# Mutations in a nanobody against a DUF4406 protein

The target is a DUF4406 domain-containing protein from Bacteroidales.

Target sequence: MVVYISLPITGFPLAEAKRKAEAVKVEIASHGHDVITPFDVCPEENMPYSYYMGKDIMALLECDAVYFLHGWEKSKGCLLEYSAARIYGKRTMFEKTQRKDVEKKQDKVEEQSIKR

Starting nanobody, numbered sequentially along the chain: QVQLQESGGGLVQAGGSLRLSCAASGGISGITYMGWFRQAPGKEREFVAASNLRENSTYYADSVRGRFTISRDNAKNTVYLEMNSLKPEDTAVYYCAALKLTPLSGGVLRAEVFWGQGTQVTVSS

The predicted pose of the binder on its target:
């Protein structure tokens, strides 16, 4: 498959986003998939956001699948890419969260505390 | 065709250290990354560490960051994984991998992957 990697970039240190994209690129490629990141689509710097987003959407629509990294739900770019993937029938895959179920455990305790 | 030979696995107590080696031979031209993956019994193979051979950069899985160090000796076409502060959860077969990423149109990278045979690392409590 050709897999497009969708990750939050705006509002994050650029070096961290690039580092994360490279690690995921290695992981996806290790399964024998062809791979593309936003940084591979547009290596150019200092372009308007619309330039990057437009190029990224074009690349996504030519891919077979989209792999969404942690934090994608809070990123406008990733949400747009998710919508495009859903509308145009791309397979969607998600990076697994490593967060423990502390929130679920806390909700359960609170639920038991207020039970009547 | 690229051939990878791992060595350095073994049995070690928790808190201990091991150094894995992976020597590459054959058609190594165009290899972009060399790195390590691991597979514990009943689990999927997971990424551990990689070195980008063209940019001299290194990448680590979060579970090993700060404990493991990947390095290389370009003269010998060898990468090393120094594993410190080992935990029982690090027990796995460790595989060396070489990835050739070839640019296609539109920024797509075609992937070719070459695997070693694996070396067992066992960390006892």
């Amino acid at each position: 498959m050709v897999v497009y990697i969708s990750l939050p970039i705006t509002g994050f240190p650029l070096a961290e986003a690039k580092r994360k994209a490279e690690a995921v690129k290695v992981e996806i490629a290790s399964h024998g998939h062809d791979v593309i990141t936003p940084f591979d689509v547009c290596p150019e710097e200092n372009m308007p956001y619309s330039y990057y987003m437009g190029k990224d959407i074009m690349a996504l629509l030519e891919c077979d699948a989209v792999y969404f990294l942690h934090g994608w739900e809070k990123s406008k770019g990733c949400l747009l890419e998710y919508s495009a993937a859903r509308i145009y029938g791309k397979r969607t895959m998600f990076e697994k969260t490593q967060r423990k179920d502390v929130e679920k455990k806390q909700d359960k305790v609170e639920e038991q505390s207020i039970k009547r | 065709q690229v051939q990878l030979q791992e060595s350095g696995g073994g049995l070690v107590q928790a808190g201990g250290s091991l150094r894995l080696s992976c020597a590459a031979s054959g058609g190594i031209s165009g290899i972009t990354y060399m790195g390590w993956f691991r597979q514990a019994p009943g689990k999927e193979r997971e990424f551990v560490a990689a070195s980008n051979l063209r940019e001299n950069s290194t990448y680590y899985a979060d579970s090993v960051r700060g404990r493991f160090t990947i390095s290389r000796d370009n003269a010998k076409n060898t990468v090393y994984l120094e594993m410190n502060s080992l935990k029982p959860e690090d027990t796995a077969v460790y595989y060396c991998a070489a990835l050739k990423l070839t640019p296609l149109s539109g920024g797509v990278l075609r992937a070719e992957v070459f695997w070693g045979q694996g070396t067992q690392v066992t960390v006892s409590s």

The structures and binding outcomes here are all predictions, with no affinity measurements to back them.

1. The binder's Glu55 goes to Arg and Val108 to Ile. Glu55, in CDR2, has no stable target contact, while Val108, in CDR3, rests against target Val2 and Ile36. Predicted binding is greatly reduced, and the starting design remains the parent. The mutant has no reliable pose, so contacts cannot explain the loss.

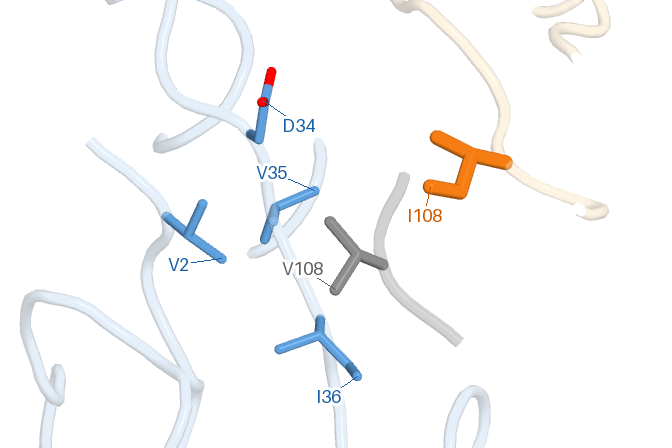
Val108 to Ile, overlaid on the parent's pose, with the old side chain gray, the new one orange, and target Val2, Asp34, Val35 and Ile36 blue. In every panel, a dashed line is a polar contact in that particular model; a bond that most other predictions lack is treated as absent in the text.

2. Val108 to Ile is paired with Ala111 to Pro. Ala111, also in CDR3, touches target Ala29 and hydrogen-bonds through its backbone to target Asp34. This mutant comes out far behind in the prediction and cannot be placed with confidence. Proline restricts the backbone and lacks an amide hydrogen, which might disturb the loop, but neither mutation is isolated.

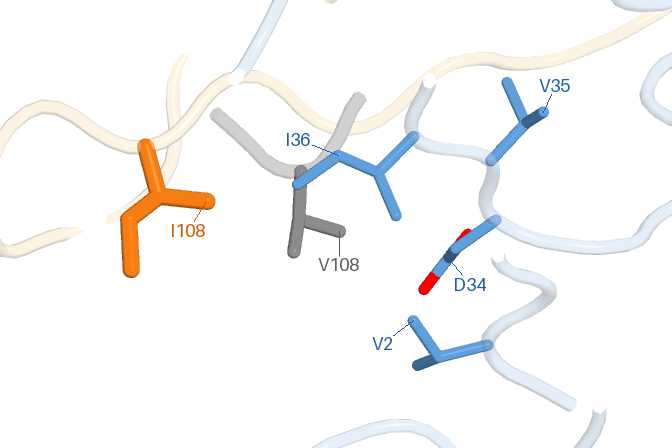
Val108 to Ile on the parent's pose, beside target Val2, Asp34, Val35 and Ile36.

3. Glu55 to Arg joins Ala111 to Pro, altering a residue without a steady partner and one that meets target Ala29 and Asp34. The result is a large predicted loss, with no dependable structure to interpret. Every pairing of these three mutations has thus fared poorly in the starting background.

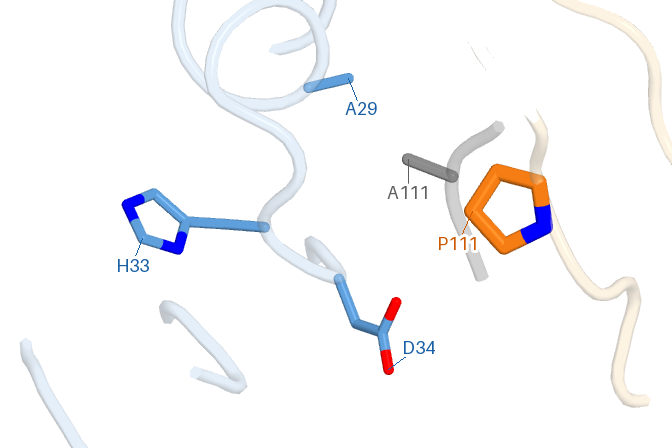
Ala111 to Pro on the parent's pose, near target Ala29, His33 and Asp34.

4. In CDR2, Asn52 to His and Asn56 to Gly accompany Val108 to Ile. Asn52 grazes target Glu22, and Asn56 has no lasting contact. The mutant underperforms badly in silico. Its pose is uncertain, leaving the cause unassigned.

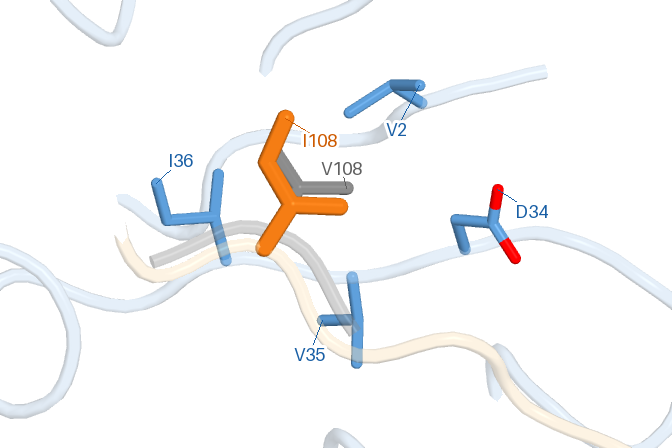
Val108 to Ile, with target Val2, Asp34, Val35 and Ile36.

5. Val108 to Met alone changes the binder's contact with target Val2 and Ile36. Predicted binding is sharply reduced, and the parent stays. No trustworthy pose emerges; perhaps flexible methionine supports this loop less well than a more rigid side chain.

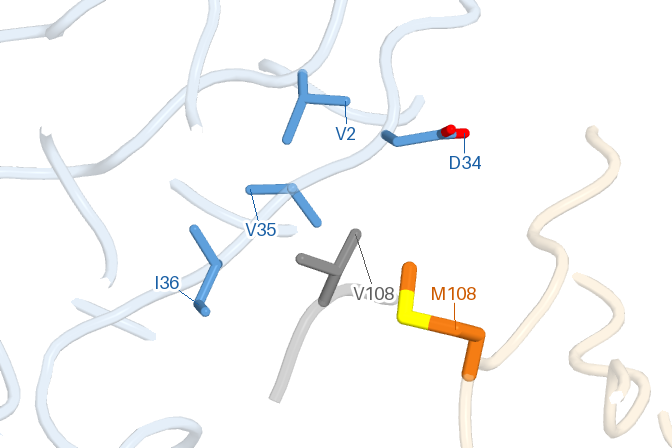
Val108 to Met on the parent's pose, beside target Val2, Asp34, Val35 and Ile36.

6. Glu55 to Arg and Val108 to Ile return with Leu99 to Ile. Leu99, in CDR3, lies against Val26 and Ala29 of a target helix. The mutant comes out ahead in the prediction and becomes the parent. Ile99 keeps those contacts and adds target Ser30, Ile108 retains valine's partners, and Arg55 brushes target Glu22. Only Leu99 to Ile separates this from mutant 1, so it accounts for the reversal, possibly because a side chain branching nearer the backbone fits the helix better.

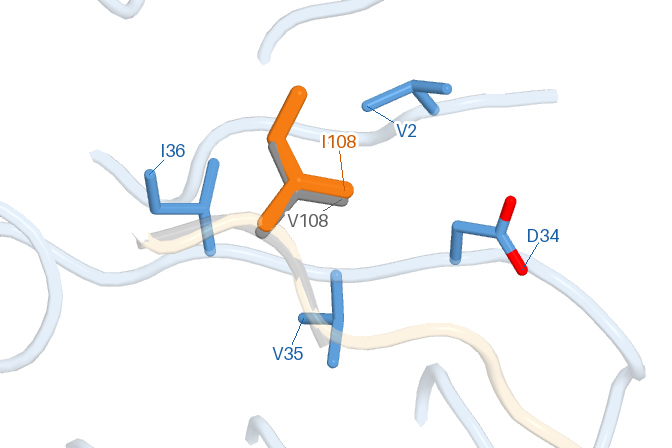
Val108 to Ile among target Val2, Asp34, Val35 and Ile36.

7. Ser105 to Arg replaces a CDR3 residue with no steady target partner. Predicted binding is improved, and the mutation is carried forward. Arg105 just reaches target Glu62, while binder Arg110 loses a salt bridge to target Asp34. Attraction between opposite charges may help, though so faint a contact is an incomplete explanation.

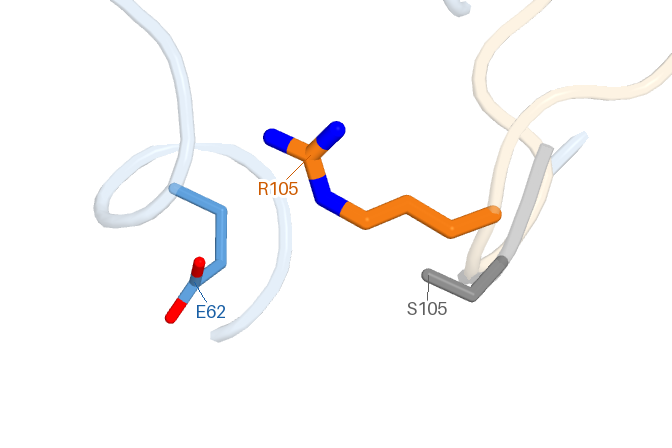
Ser105 to Arg, with target Glu62.

8. Tyr33 to Met, Tyr59 to Gly and Leu104 to Gln alter CDR1, CDR2 and CDR3 respectively. Tyr33 hydrogen-bonds to target Glu22 and leans on Val26; Tyr59 covers target Arg19, Glu22 and Ala23; Leu104 skims target Asp34. A large predicted loss follows, without a credible pose. Removing both aromatic rings from the target helix is a plausible cause, although the mutations cannot be separated.

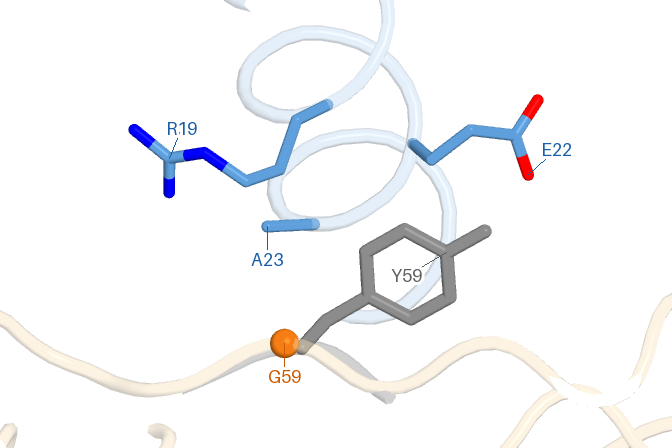
Tyr59 to Gly on the parent's pose, facing target Arg19, Glu22 and Ala23.

9. Ile28 to Leu comes with Ala111 to Pro. Ile28, in CDR1, makes no persistent contact, whereas Ala111 meets target Ala29 and bonds through its backbone to Asp34. The mutant outperforms the parent in silico, and both mutations are kept. Leu28 remains uninvolved, while Pro111 gives up the hydrogen bond and nestles against target Ala29, Gly32 and His33. Target Asp34 gains contact with binder Ile108 and regains its salt bridge with Arg110, although binder Ile99 and Leu101 loosen from the helix. Proline may be reshaping CDR3 favorably, but it is not tested alone. Its presence in mutants 2 and 3 suggests that any benefit depends on the surrounding sequence.

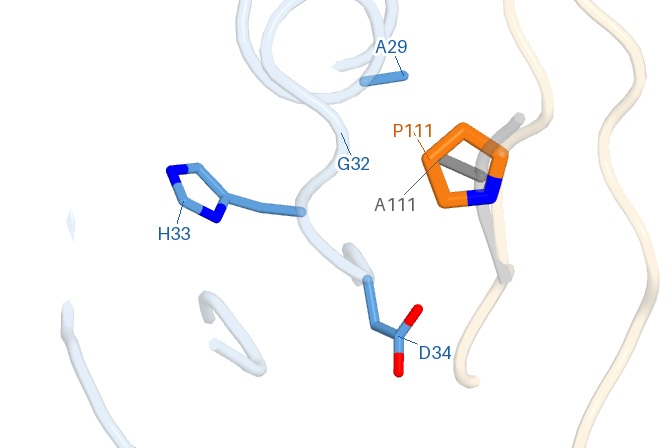
Ala111 to Pro, with target Ala29, Gly32, His33 and Asp34.

10. Tyr33 to Asn is combined with Leu109 to Asn. Tyr33 engages target Glu22 and Val26; Leu109, in CDR3, lies along target Lys25 and shares a backbone hydrogen bond with target Val35. Predicted binding is greatly reduced, and no convincing pose remains. Small, polar asparagine probably cannot replace the nonpolar surface lost at one or both sites.

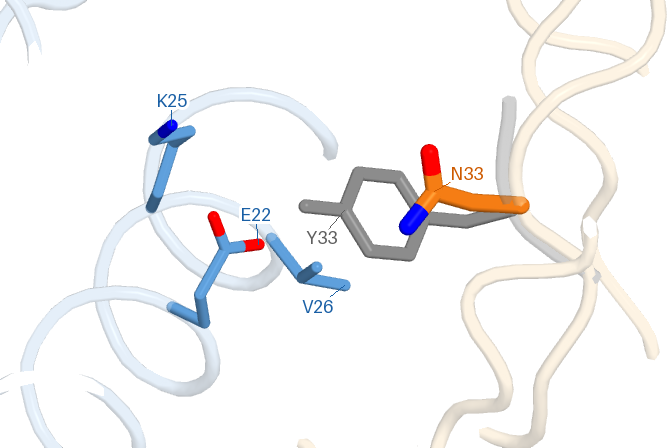
Tyr33 to Asn on the parent's pose, near target Glu22, Lys25 and Val26.

11. The mutations are Tyr59 to Met and Leu101 to Tyr. Tyr59 spans target Arg19, Glu22 and Ala23, while Leu101, in CDR3, lightly meets target Lys25 and Ala29. The mutant comes out behind in the prediction. Met59 misses Arg19, and Tyr101 hydrogen-bonds to the backbone of Lys25. Binder Phe37 and Ile99 gain helix contacts, but Ile108, Leu109 and Pro111 lose their packing with target Asp34, Lys25 and Gly32 respectively. The losses seem to outweigh the additions.

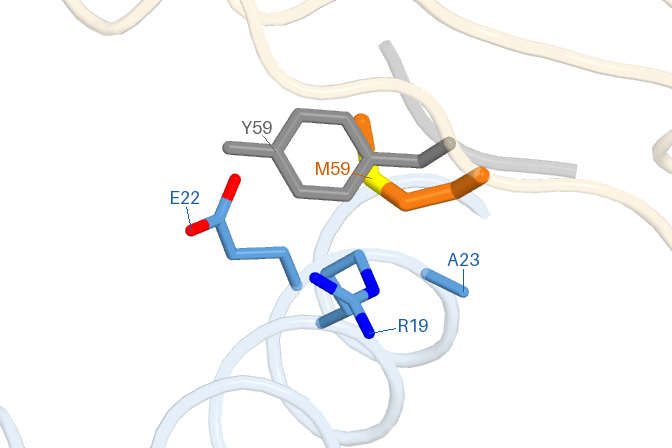
Tyr59 to Met, with target Arg19, Glu22 and Ala23.

12. Ile99 to Trp enlarges a binder residue now in only light contact with target Val26, Ala29 and Ser30. The mutant underperforms by a wide margin in silico. Trp99 presses against Val26 and Ala29 and hydrogen-bonds to the Val26 backbone, while binder Ala50 loses contact with that valine. The bulky indole may disturb the neighboring fit, despite its own added contacts.

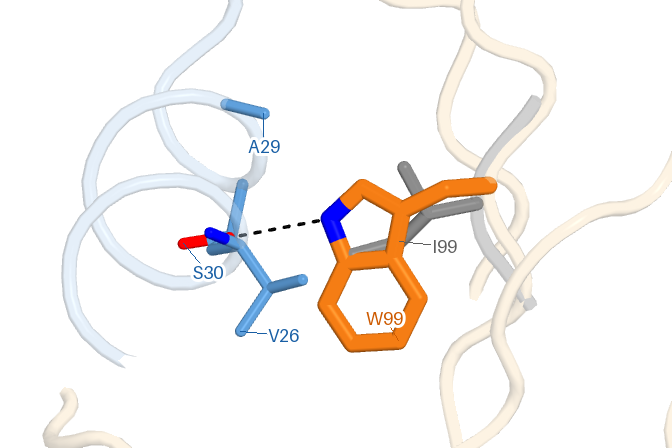
Ile99 to Trp, beside target Val26, Ala29 and Ser30.

13. Leu109 to Met and Arg110 to Thr change adjacent CDR3 residues. Leu109 contacts target Lys25 and the Val35 backbone, and Arg110 lies against target Asp34 in a salt bridge. The predicted loss is large. Met109 preserves the backbone bond but not the Lys25 packing, and Thr110 offers Asp34 only a hydrogen bond. Lost packing, lost charge pairing or both could be responsible.

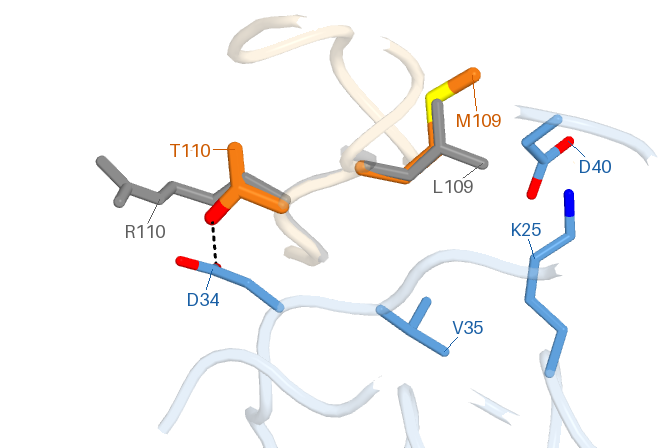
Leu109 to Met and Arg110 to Thr, with target Lys25, Asp34, Val35 and Asp40.

14. Tyr59 to Glu accompanies Pro111 to Phe. The tyrosine covers target Arg19, Glu22 and Ala23, and the proline sits against target Ala29, Gly32 and His33. This mutant falls far behind in the prediction and lacks a reliable pose. The new glutamate might repel target Glu22, and phenylalanine might crowd the end of the helix.

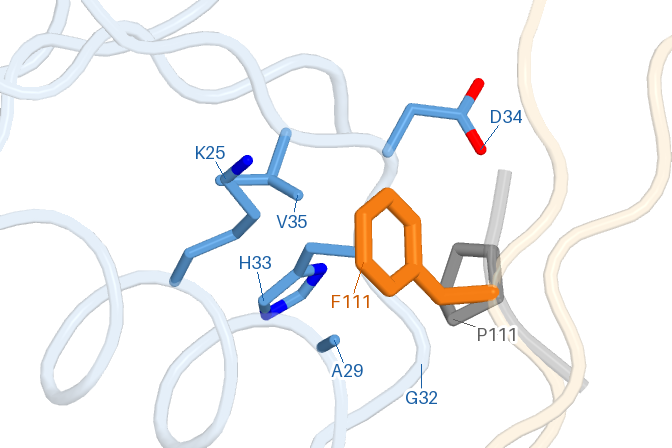
Pro111 to Phe on the parent's pose, with target Lys25, Ala29 and Gly32 through Val35.

15. Leu104 to Val is paired with Ile108 to Tyr. Leu104 grazes target Asp34, while Ile108 rests on target Val2, Asp34 and Ile36. Predicted binding is essentially unchanged, so the parent is retained. Val104 still grazes Asp34. Tyr108 keeps isoleucine's partners, adds target Val35 and Ala59, and hydrogen-bonds to the Ala59 backbone. Binder Leu109, however, loses its packing with target Lys25, which may cancel any benefit.

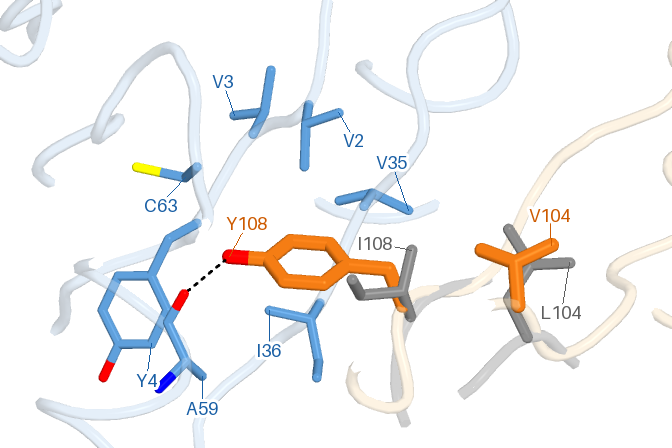
Ile108 to Tyr and Leu104 to Val, with target residues including Val2, Val35, Ile36 and Ala59.

The best design is mutant 9, far ahead of the start in the prediction and with a confidently modelled interface. It carries Ile28 to Leu, Glu55 to Arg, Leu99 to Ile, Ser105 to Arg, Val108 to Ile and Ala111 to Pro.

Final sequence: QVQLQESGGGLVQAGGSLRLSCAASGGLSGITYMGWFRQAPGKEREFVAASNLRRNSTYYADSVRGRFTISRDNAKNTVYLEMNSLKPEDTAVYYCAAIKLTPLRGGILRPEVFWGQGTQVTVSS

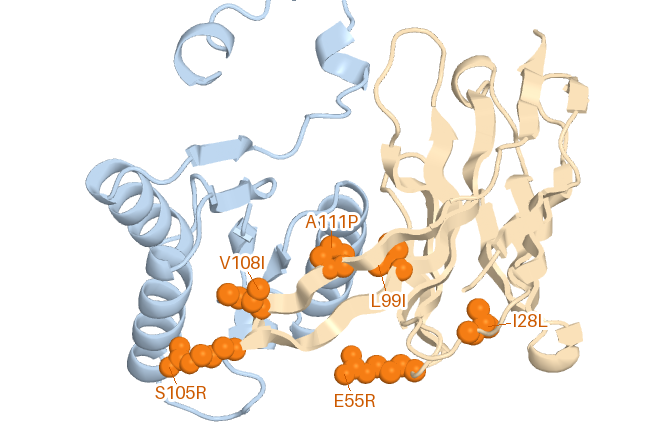
The final complex, with the target pale blue, the binder pale orange and side chains that differ from the start as orange spheres.

The predictions favor a binder that covers the target helix with aromatic and nonpolar side chains. Binder Tyr33 and Tyr59 lie around target Glu22, Phe47 and Ala50 meet target Val26, and Phe37, Val113 and Trp115 meet target Ser30. Binder Asp62 adds a salt bridge to target Lys20. At binder position 99, isoleucine is preferred to leucine or tryptophan in the backgrounds tested.

Along the neighboring target strand, the favored CDR3 offers isoleucine at 108, with tyrosine apparently tolerated, and leucine at 109 for packing alongside its backbone bond. It places Arg110 opposite target Asp34, Arg105 near target Glu62 and, with the earlier gains in place, compact Pro111 at the end of the helix. The predictions argue against great bulk at 99, methionine at 108 in the starting background, and combinations that remove the interface tyrosines, Leu109 or Arg110. New contacts appear to be worth having only when they outweigh what is lost elsewhere.